# Side-chain preferences of a minibinder against phosphohistidine phosphatase SixA

The target was phosphohistidine phosphatase SixA from Oceanospirillales.

Target sequence: MKLFVMRHGQAEAYAASDEQRVLTEEGREEVARVAQSLIGVKLDGILCSPYQRARETAAIVAGVHGGGLTPKVVDGFTPDSAPREAVGQLPEEGVWLLVSHMPLVSRLTGLLVDSHEHAGPGFNTGMITELDMDYPAAGMAWLKKTFRP

Starting binder sequence: NLPEEELTPEQREQAKIDMPYIFAVIAFLDMLSQMFDNGEIDKELGKIIIEELKELYEEVKELKKKVAYEKNGRMLEKLLYDIEKLIKEIENS

This is the structural model for those sequences.
Amino acid sequence: MKLFVMRHGQAEAYAASDEQRVLTEEGREEVARVAQSLIGVKLDGILCSPYQRARETAAIVAGVHGGGLTPKVVDGFTPDSAPREAVGQLPEEGVWLLVSHMPLVSRLTGLLVDSHEHAGPGFNTGMITELDMDYPAAGMAWLKKTFRP
Amino acid sequence: NLPEEELTPEQREQAKIDMPYIFAVIAFLDMLSQMFDNGEIDKELGKIIIEELKELYEEVKELKKKVAYEKNGRMLEKLLYDIEKLIKEIENS
Repeated sequence: MKLFVMRHGQAEAYAASDEQRVLTEEGREEVARVAQSLIGVKLDGILCSPYQRARETAAIVAGVHGGGLTPKVVDGFTPDSAPREAVGQLPEEGVWLLVSHMPLVSRLTGLLVDSHEHAGPGFNTGMITELDMDYPAAGMAWLKKTFRP
Repeated sequence: NLPEEELTPEQREQAKIDMPYIFAVIAFLDMLSQMFDNGEIDKELGKIIIEELKELYEEVKELKKKVAYEKNGRMLEKLLYDIEKLIKEIENS
């Protein structure tokens, strides 16, 4: 199984609620730029949080990638989700992109690679980590590469 | 090691027998990592855990020599790495 873990693009500071914050124009541009790095990857699917900025990011990546993918919204990938619970919601096989938020993207990466949720790297908006694992569990992943807009 | 489709029936059956053991090791190491992160491993418990991890390392290493299924072999290799890393973390705490 291969997992690309992505933080959503730059978002507006204010909205009617946090869940409704949308990407800035700069955020959409940075997401489109980094999505170019995924064009040669045969993705099996895209997962994203229900928050507007993650959904919008996932939609941009799907469009740039051109593989005809429709992102799937999954409730378990919000900023405050427990990383070990989020691991349990990952596909066991295939090549997947997950679009989520700090702190979860960092904690999930740290948990999968190093067995420690606080050992993960910081994520700037639009940043992607590429993880390889034979089974999605704590400590089972190798960090292969990092992509930045 | 061999992909699943190239295994003999006997090798495929052994791979199924090995899976529960591999998953048990994964769960055990995750539990220990949580205890470490939570400050639940004092110096005396750490000595006991390190001895257990050294024994587990040898068991995993011996199993890795015997497995035919490539996926199980890669998982066992990662577990050997994780065991060594956890030993060092406990020793250095």

All structures and changes in binding described here were computational predictions, and none was checked by measurement.

## 1. Round 1: I26R+E89D

The binder mutations I26R+E89D were predicted to weaken binding severely, so the starting design remained the reference, the best design so far. I26, in helix 1, had rested against target M140, while E89, in helix 3, had hydrogen-bonded to target H116. The variant could not be placed reliably. Putting a charge beside methionine or shortening the acid's reach could each have been responsible.

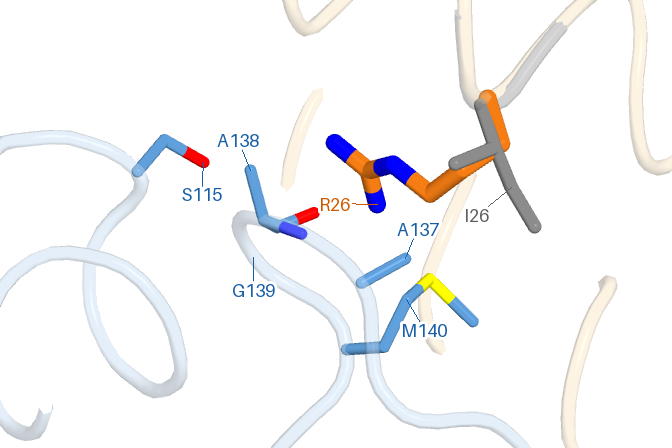
I26R overlaid on the earlier pose near A138, G139 and M140, with the old side chain gray, the new one orange and target residues blue. Dashes in these pictures mark polar contacts in a single prediction; the text counts only contacts that most of the models share.

## 2. Round 2: Q34G+K78H

Q34G+K78H gave a much poorer predicted binder and was discarded. Q34, in helix 1, had touched target R84; K78, in helix 3, had hydrogen-bonded to the target's G139 backbone and lain against M140 and W142. No dependable pose emerged. Glycine can destabilize a helix and histidine lacks lysine's reach, but their effects were not separated.

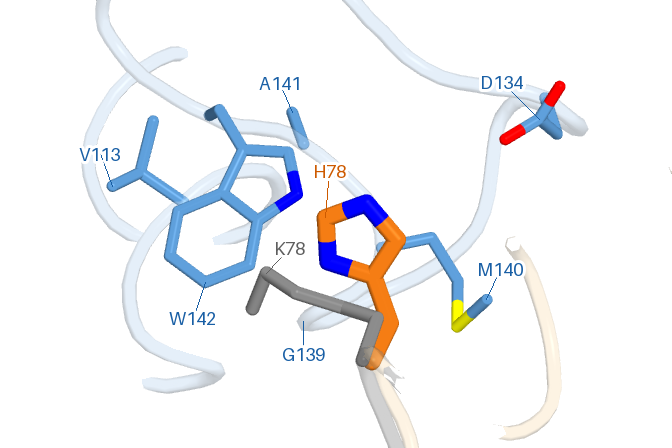
K78H superimposed on the earlier pose beside target G139, M140 and W142.

## 3. Round 3: S33V+N38K

S33V+N38K was predicted to strengthen binding and became the reference. In helix 1, S33 had only grazed the target's S115 and H116, whereas valine settled against both. Position 38 made no lasting target contact before or after. Fuller packing against this loop is a plausible explanation, although an indirect contribution from K38 cannot be excluded.

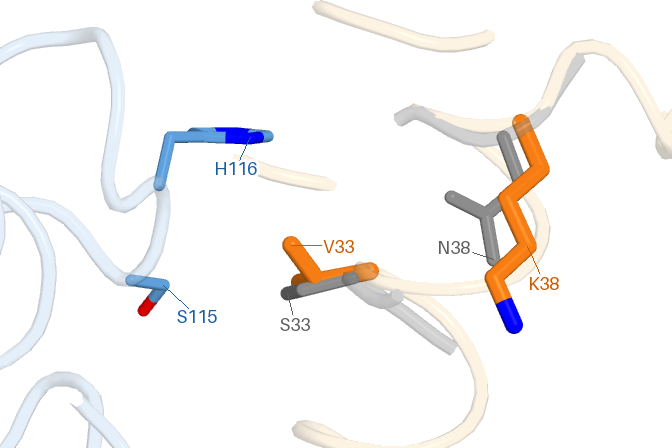
S33V+N38K with target S115 and H116.

## 4. Round 4: Q34M+L79Q

With Q34M+L79Q, predicted binding weakened sharply, and the reference stood. The mutations replaced the glutamine beside target R84 and the helix 3 leucine against target M140, and the resulting pose was uncertain. A polar amide may suit methionine less well than leucine does, but the change at position 34 could equally have mattered.

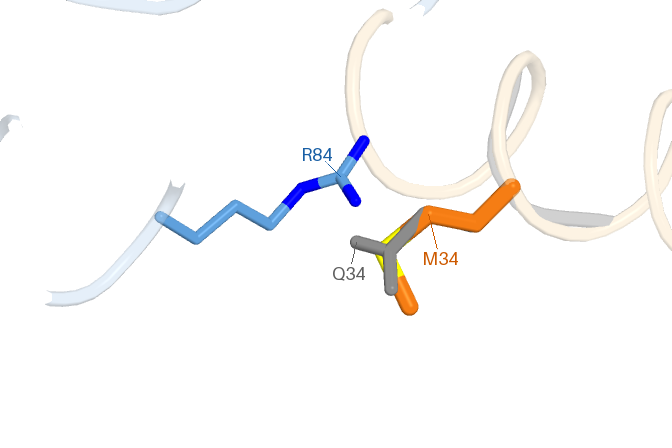
Q34M laid onto the earlier pose next to target R84.

## 5. Round 5: Q34E

Q34E alone made a far poorer predicted binder and was not kept. Glutamate preserved the packing against target R84 and added a salt bridge, while binder Y81 lost contact with target W142. These changes do not readily explain so large a decline. Binder D30 already paired with R84, so a second acid may have brought more repulsion than benefit.

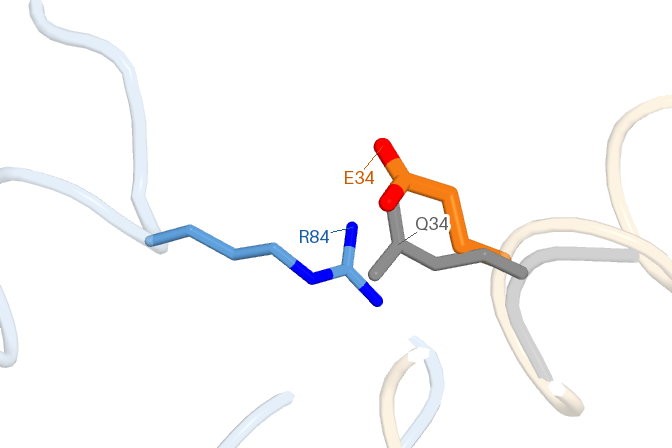
Q34E beside target R84.

## 6. Round 6: I26V+L79W

I26V+L79W was predicted to weaken binding greatly and was dropped. Both new side chains still met target M140, but their surroundings shifted. Binder M19 reached target Y135, and hydrogen bonds formed to target S115 and D134, while binder D30, V33 and Q34 lost packing against A138, H116 and R84, respectively. Resizing the side chains around M140 may have reseated the helices unfavorably.

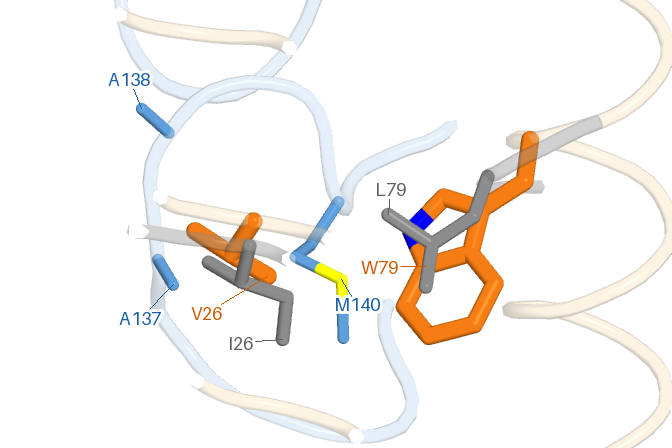
I26V+L79W around target A137, A138 and M140.

## 7. Round 7: F23K+D82N

F23K+D82N yielded a better predicted binder, which was adopted as the reference. In helix 1, lysine lay against target Y135 as phenylalanine had. In helix 3, D82 had merely touched target G139, whereas asparagine hydrogen-bonded to its backbone; elsewhere, binder K71 lost its bond to the target's D134 backbone. An amide can donate to a backbone carbonyl where aspartate cannot, and both mutations made the binder's charge more positive, but neither was tested alone.

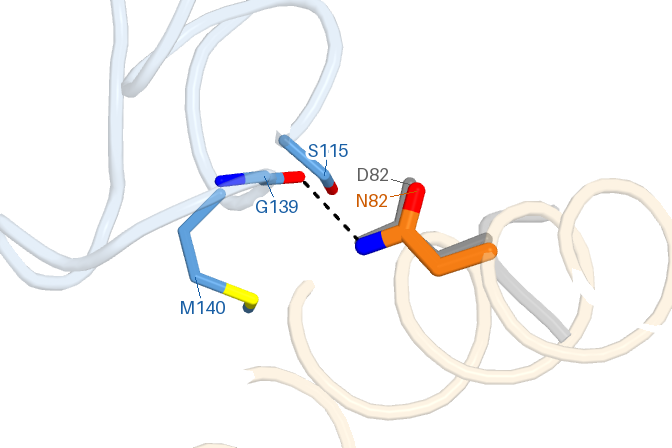
D82N near target S115, G139 and M140.

## 8. Round 8: K78L

K78L left predicted binding essentially unchanged, and lysine was retained. Leucine gave up the hydrogen bond to the target's G139 backbone but still lay against M140 and W142. This suggests that lysine served largely through its hydrocarbon stem, or that leucine's nonpolar packing offset the missing bond.

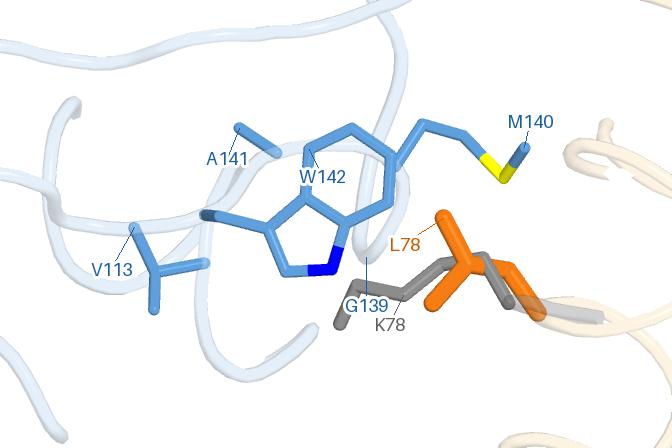
K78L against target G139, M140 and W142.

## 9. Round 9: V33H

V33H was neither a better nor a poorer predicted binder, so valine stayed. Histidine covered the same target residues, S115 and H116, although binder K85 lost its hydrogen bond to the target's D114 backbone. Position 33 apparently accepted either a branched or an aromatic side chain that reached the loop.

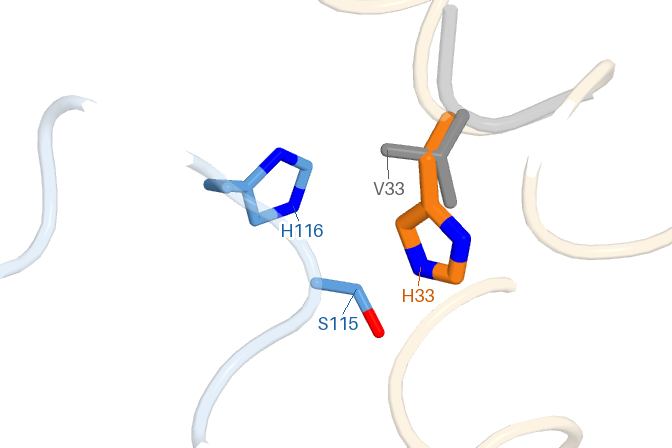
V33H alongside target S115 and H116.

## 10. Round 10: K71R

Predicted binding held about level with K71R, which was not carried forward. K71, in helix 3, had formed a salt bridge with target E93 and leaned on target D134. Arginine kept only the latter contact, suggesting that the bridge was dispensable, at least with a positive charge still nearby.

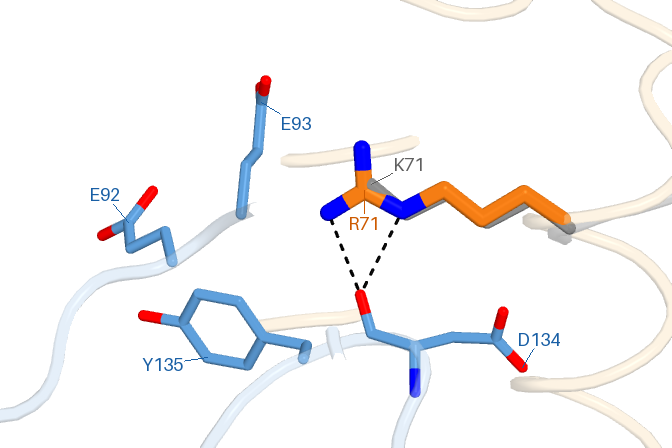
K71R near target E93, D134 and Y135.

## 11. Round 11: K71Y+K85H

K71Y+K85H was predicted to weaken binding and was set aside. Tyrosine lost the bridge to target E93 but stayed against D134 and hydrogen-bonded to its backbone. Further along helix 3, histidine lost both the salt bridge and the backbone hydrogen bond that K85 had made with target D114, and binder D37 stopped packing against target H116. Removing two positive charges opposite target acids may have been costly, though each mutation's share is unknown.

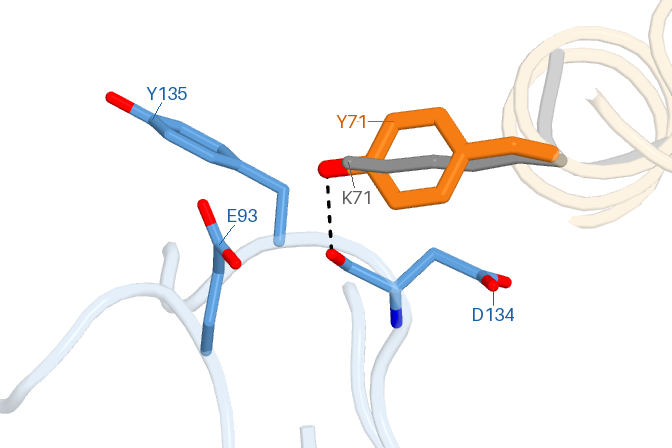
K71Y with target E93, D134 and Y135.

## 12. Round 12: R74K

R74K made little difference to predicted binding, and the reference was kept. In helix 3, arginine had both packed against target D134 and formed a salt bridge with it; lysine preserved only the packing. A flexible, positively charged side chain seemed sufficient even without direct pairing.

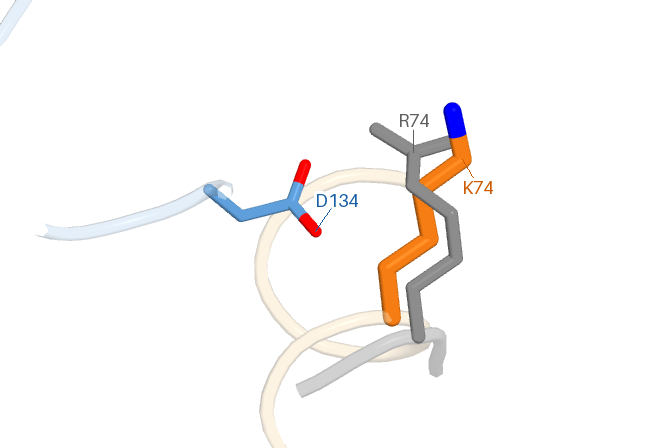
R74K facing target D134.

## 13. Round 13: Q34W+D37S

Q34W+D37S produced a poorer predicted binder and went no further. Tryptophan scarcely reached target R84. One helical turn away, serine still touched target H116 but lacked aspartate's hydrogen bond to it. Binder V33 and E89 also lost their H116 contacts, and K85 lost its bond to the target's D114 backbone. The pair appeared to loosen the hold on this region.

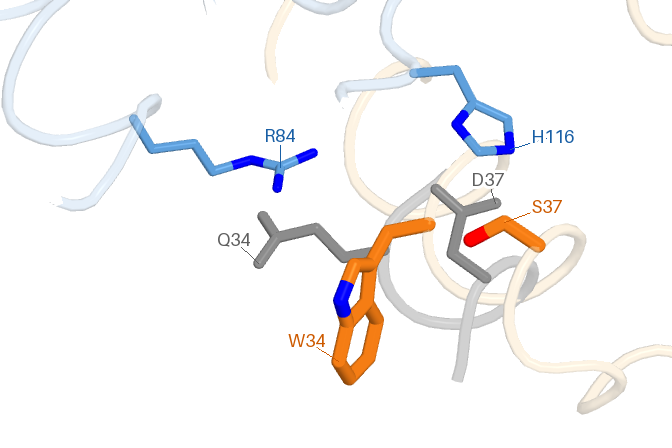
Q34W+D37S with target R84 and H116.

## 14. Round 14: D37L

D37L was predicted to strengthen binding, and this variant became the reference. Leucine kept the packing against target H116 while giving up the hydrogen bond. Binder Q34 moved from target R84 to a hydrogen bond with the S115 backbone, V33 left H116, and K85 lost its backbone bond to D114. Covering the histidine ring with a sizable nonpolar group was probably worth more than bonding to it, something the small serine in round 13 could not offer.

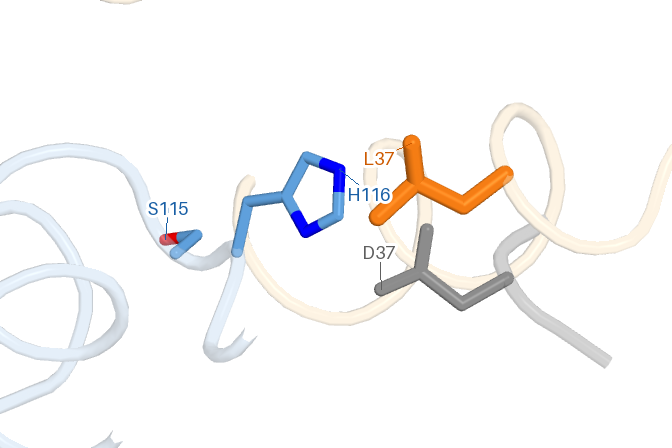
D37L beside target S115 and H116.

## 15. Round 15: V33A+K78S

For V33A+K78S, predicted binding weakened substantially, leaving the reference in place. Alanine only brushed target S115. In the reference, K78 hydrogen-bonded to the target backbone at V113, G139 and A141 and lay against M140 and W142; serine retained just the M140 contact. The return of binder Q34 to target R84 did not compensate. Since H33 and L78 had each been tolerated, lost side-chain bulk at either or both sites was a likely cause.

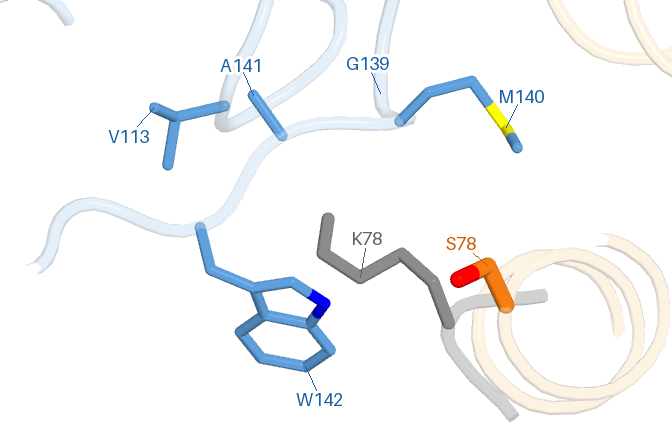
K78S among target V113, G139, M140, A141 and W142.

## 16. Round 16: I26M+Q34H

I26M+Q34H was a poorer predicted binder and was not retained. Methionine kept the contact with target M140 and extended to Y135, but histidine lost glutamine's hydrogen bond to the target's S115 backbone and found no stable partner. That loss may have outweighed the added packing, although methionine could itself have fitted less well.

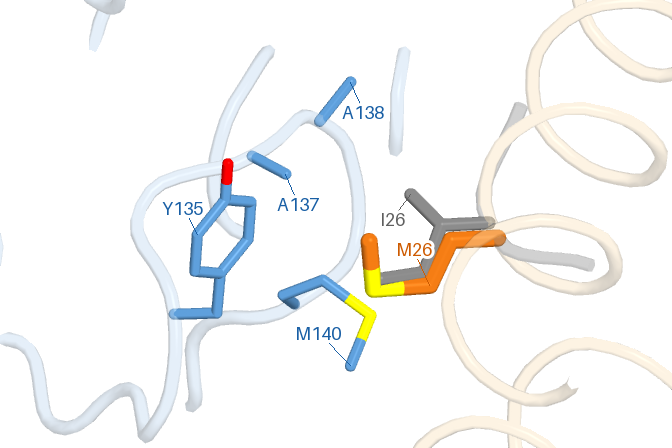
I26M near target Y135, A138 and M140.

## 17. Round 17: R74W

R74W was predicted to weaken binding drastically and was rejected. Tryptophan spread across target D132, M133 and D134 but formed no salt bridge. The backbone of binder M75 gained a hydrogen bond to D134, while K71 lost contact with it. Because lysine had also lacked the bridge without penalty, the likelier problem was a bulky, uncharged ring against an acidic surface.

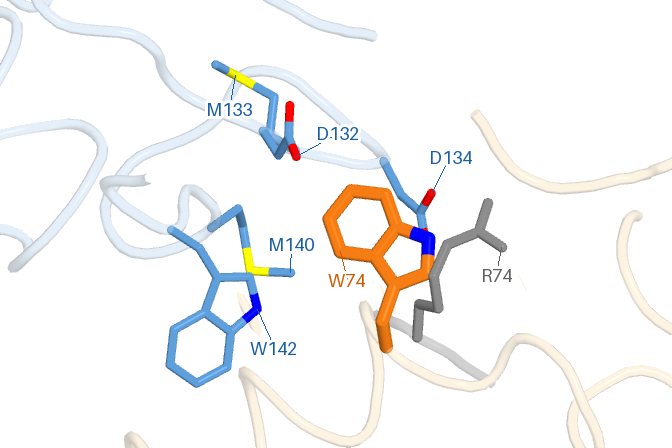
R74W over target D132, M133 and D134.

## 18. The best design and the target's preferences

The best design came from round 14 and carried F23K+S33V+D37L+N38K+D82N. It was a far better predicted binder than the start, with a confidently modelled interface.

Final binder sequence: NLPEEELTPEQREQAKIDMPYIKAVIAFLDMLVQMFLKGEIDKELGKIIIEELKELYEEVKELKKKVAYEKNGRMLEKLLYNIEKLIKEIENS

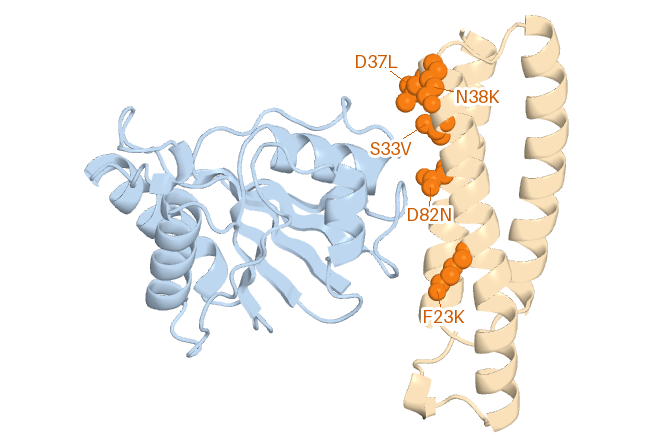
The final complex, with the target pale blue, the binder pale orange and side chains that differ from the start as orange spheres.

The predictions favored a nonpolar center around target M140, supplied by binder I26, M75 and L79, with Y81 against target W142 and a long or bulky aliphatic side chain, lysine or leucine, at position 78. At the target's S115–H116 loop, they favored valine or histidine at 33, glutamine at 34 and leucine at 37, the only improvement traced to a single mutation.

Around this center, the favored arrangement placed D30 opposite target R84, lysine or arginine at 71 and 74 near target D134, and K85 opposite target D114. K23 against target Y135 and N82 bonded to the G139 backbone were supported only as a pair.

The clearest changes to avoid were glutamate at 34 and tryptophan at 74, each predicted to weaken binding greatly despite adding contacts. Every variant that replaced Q34, altered I26 or L79, shrank positions 33 and 78, or removed the lysines at 71 and 85 together was also disfavored, although most of that evidence came from paired mutations.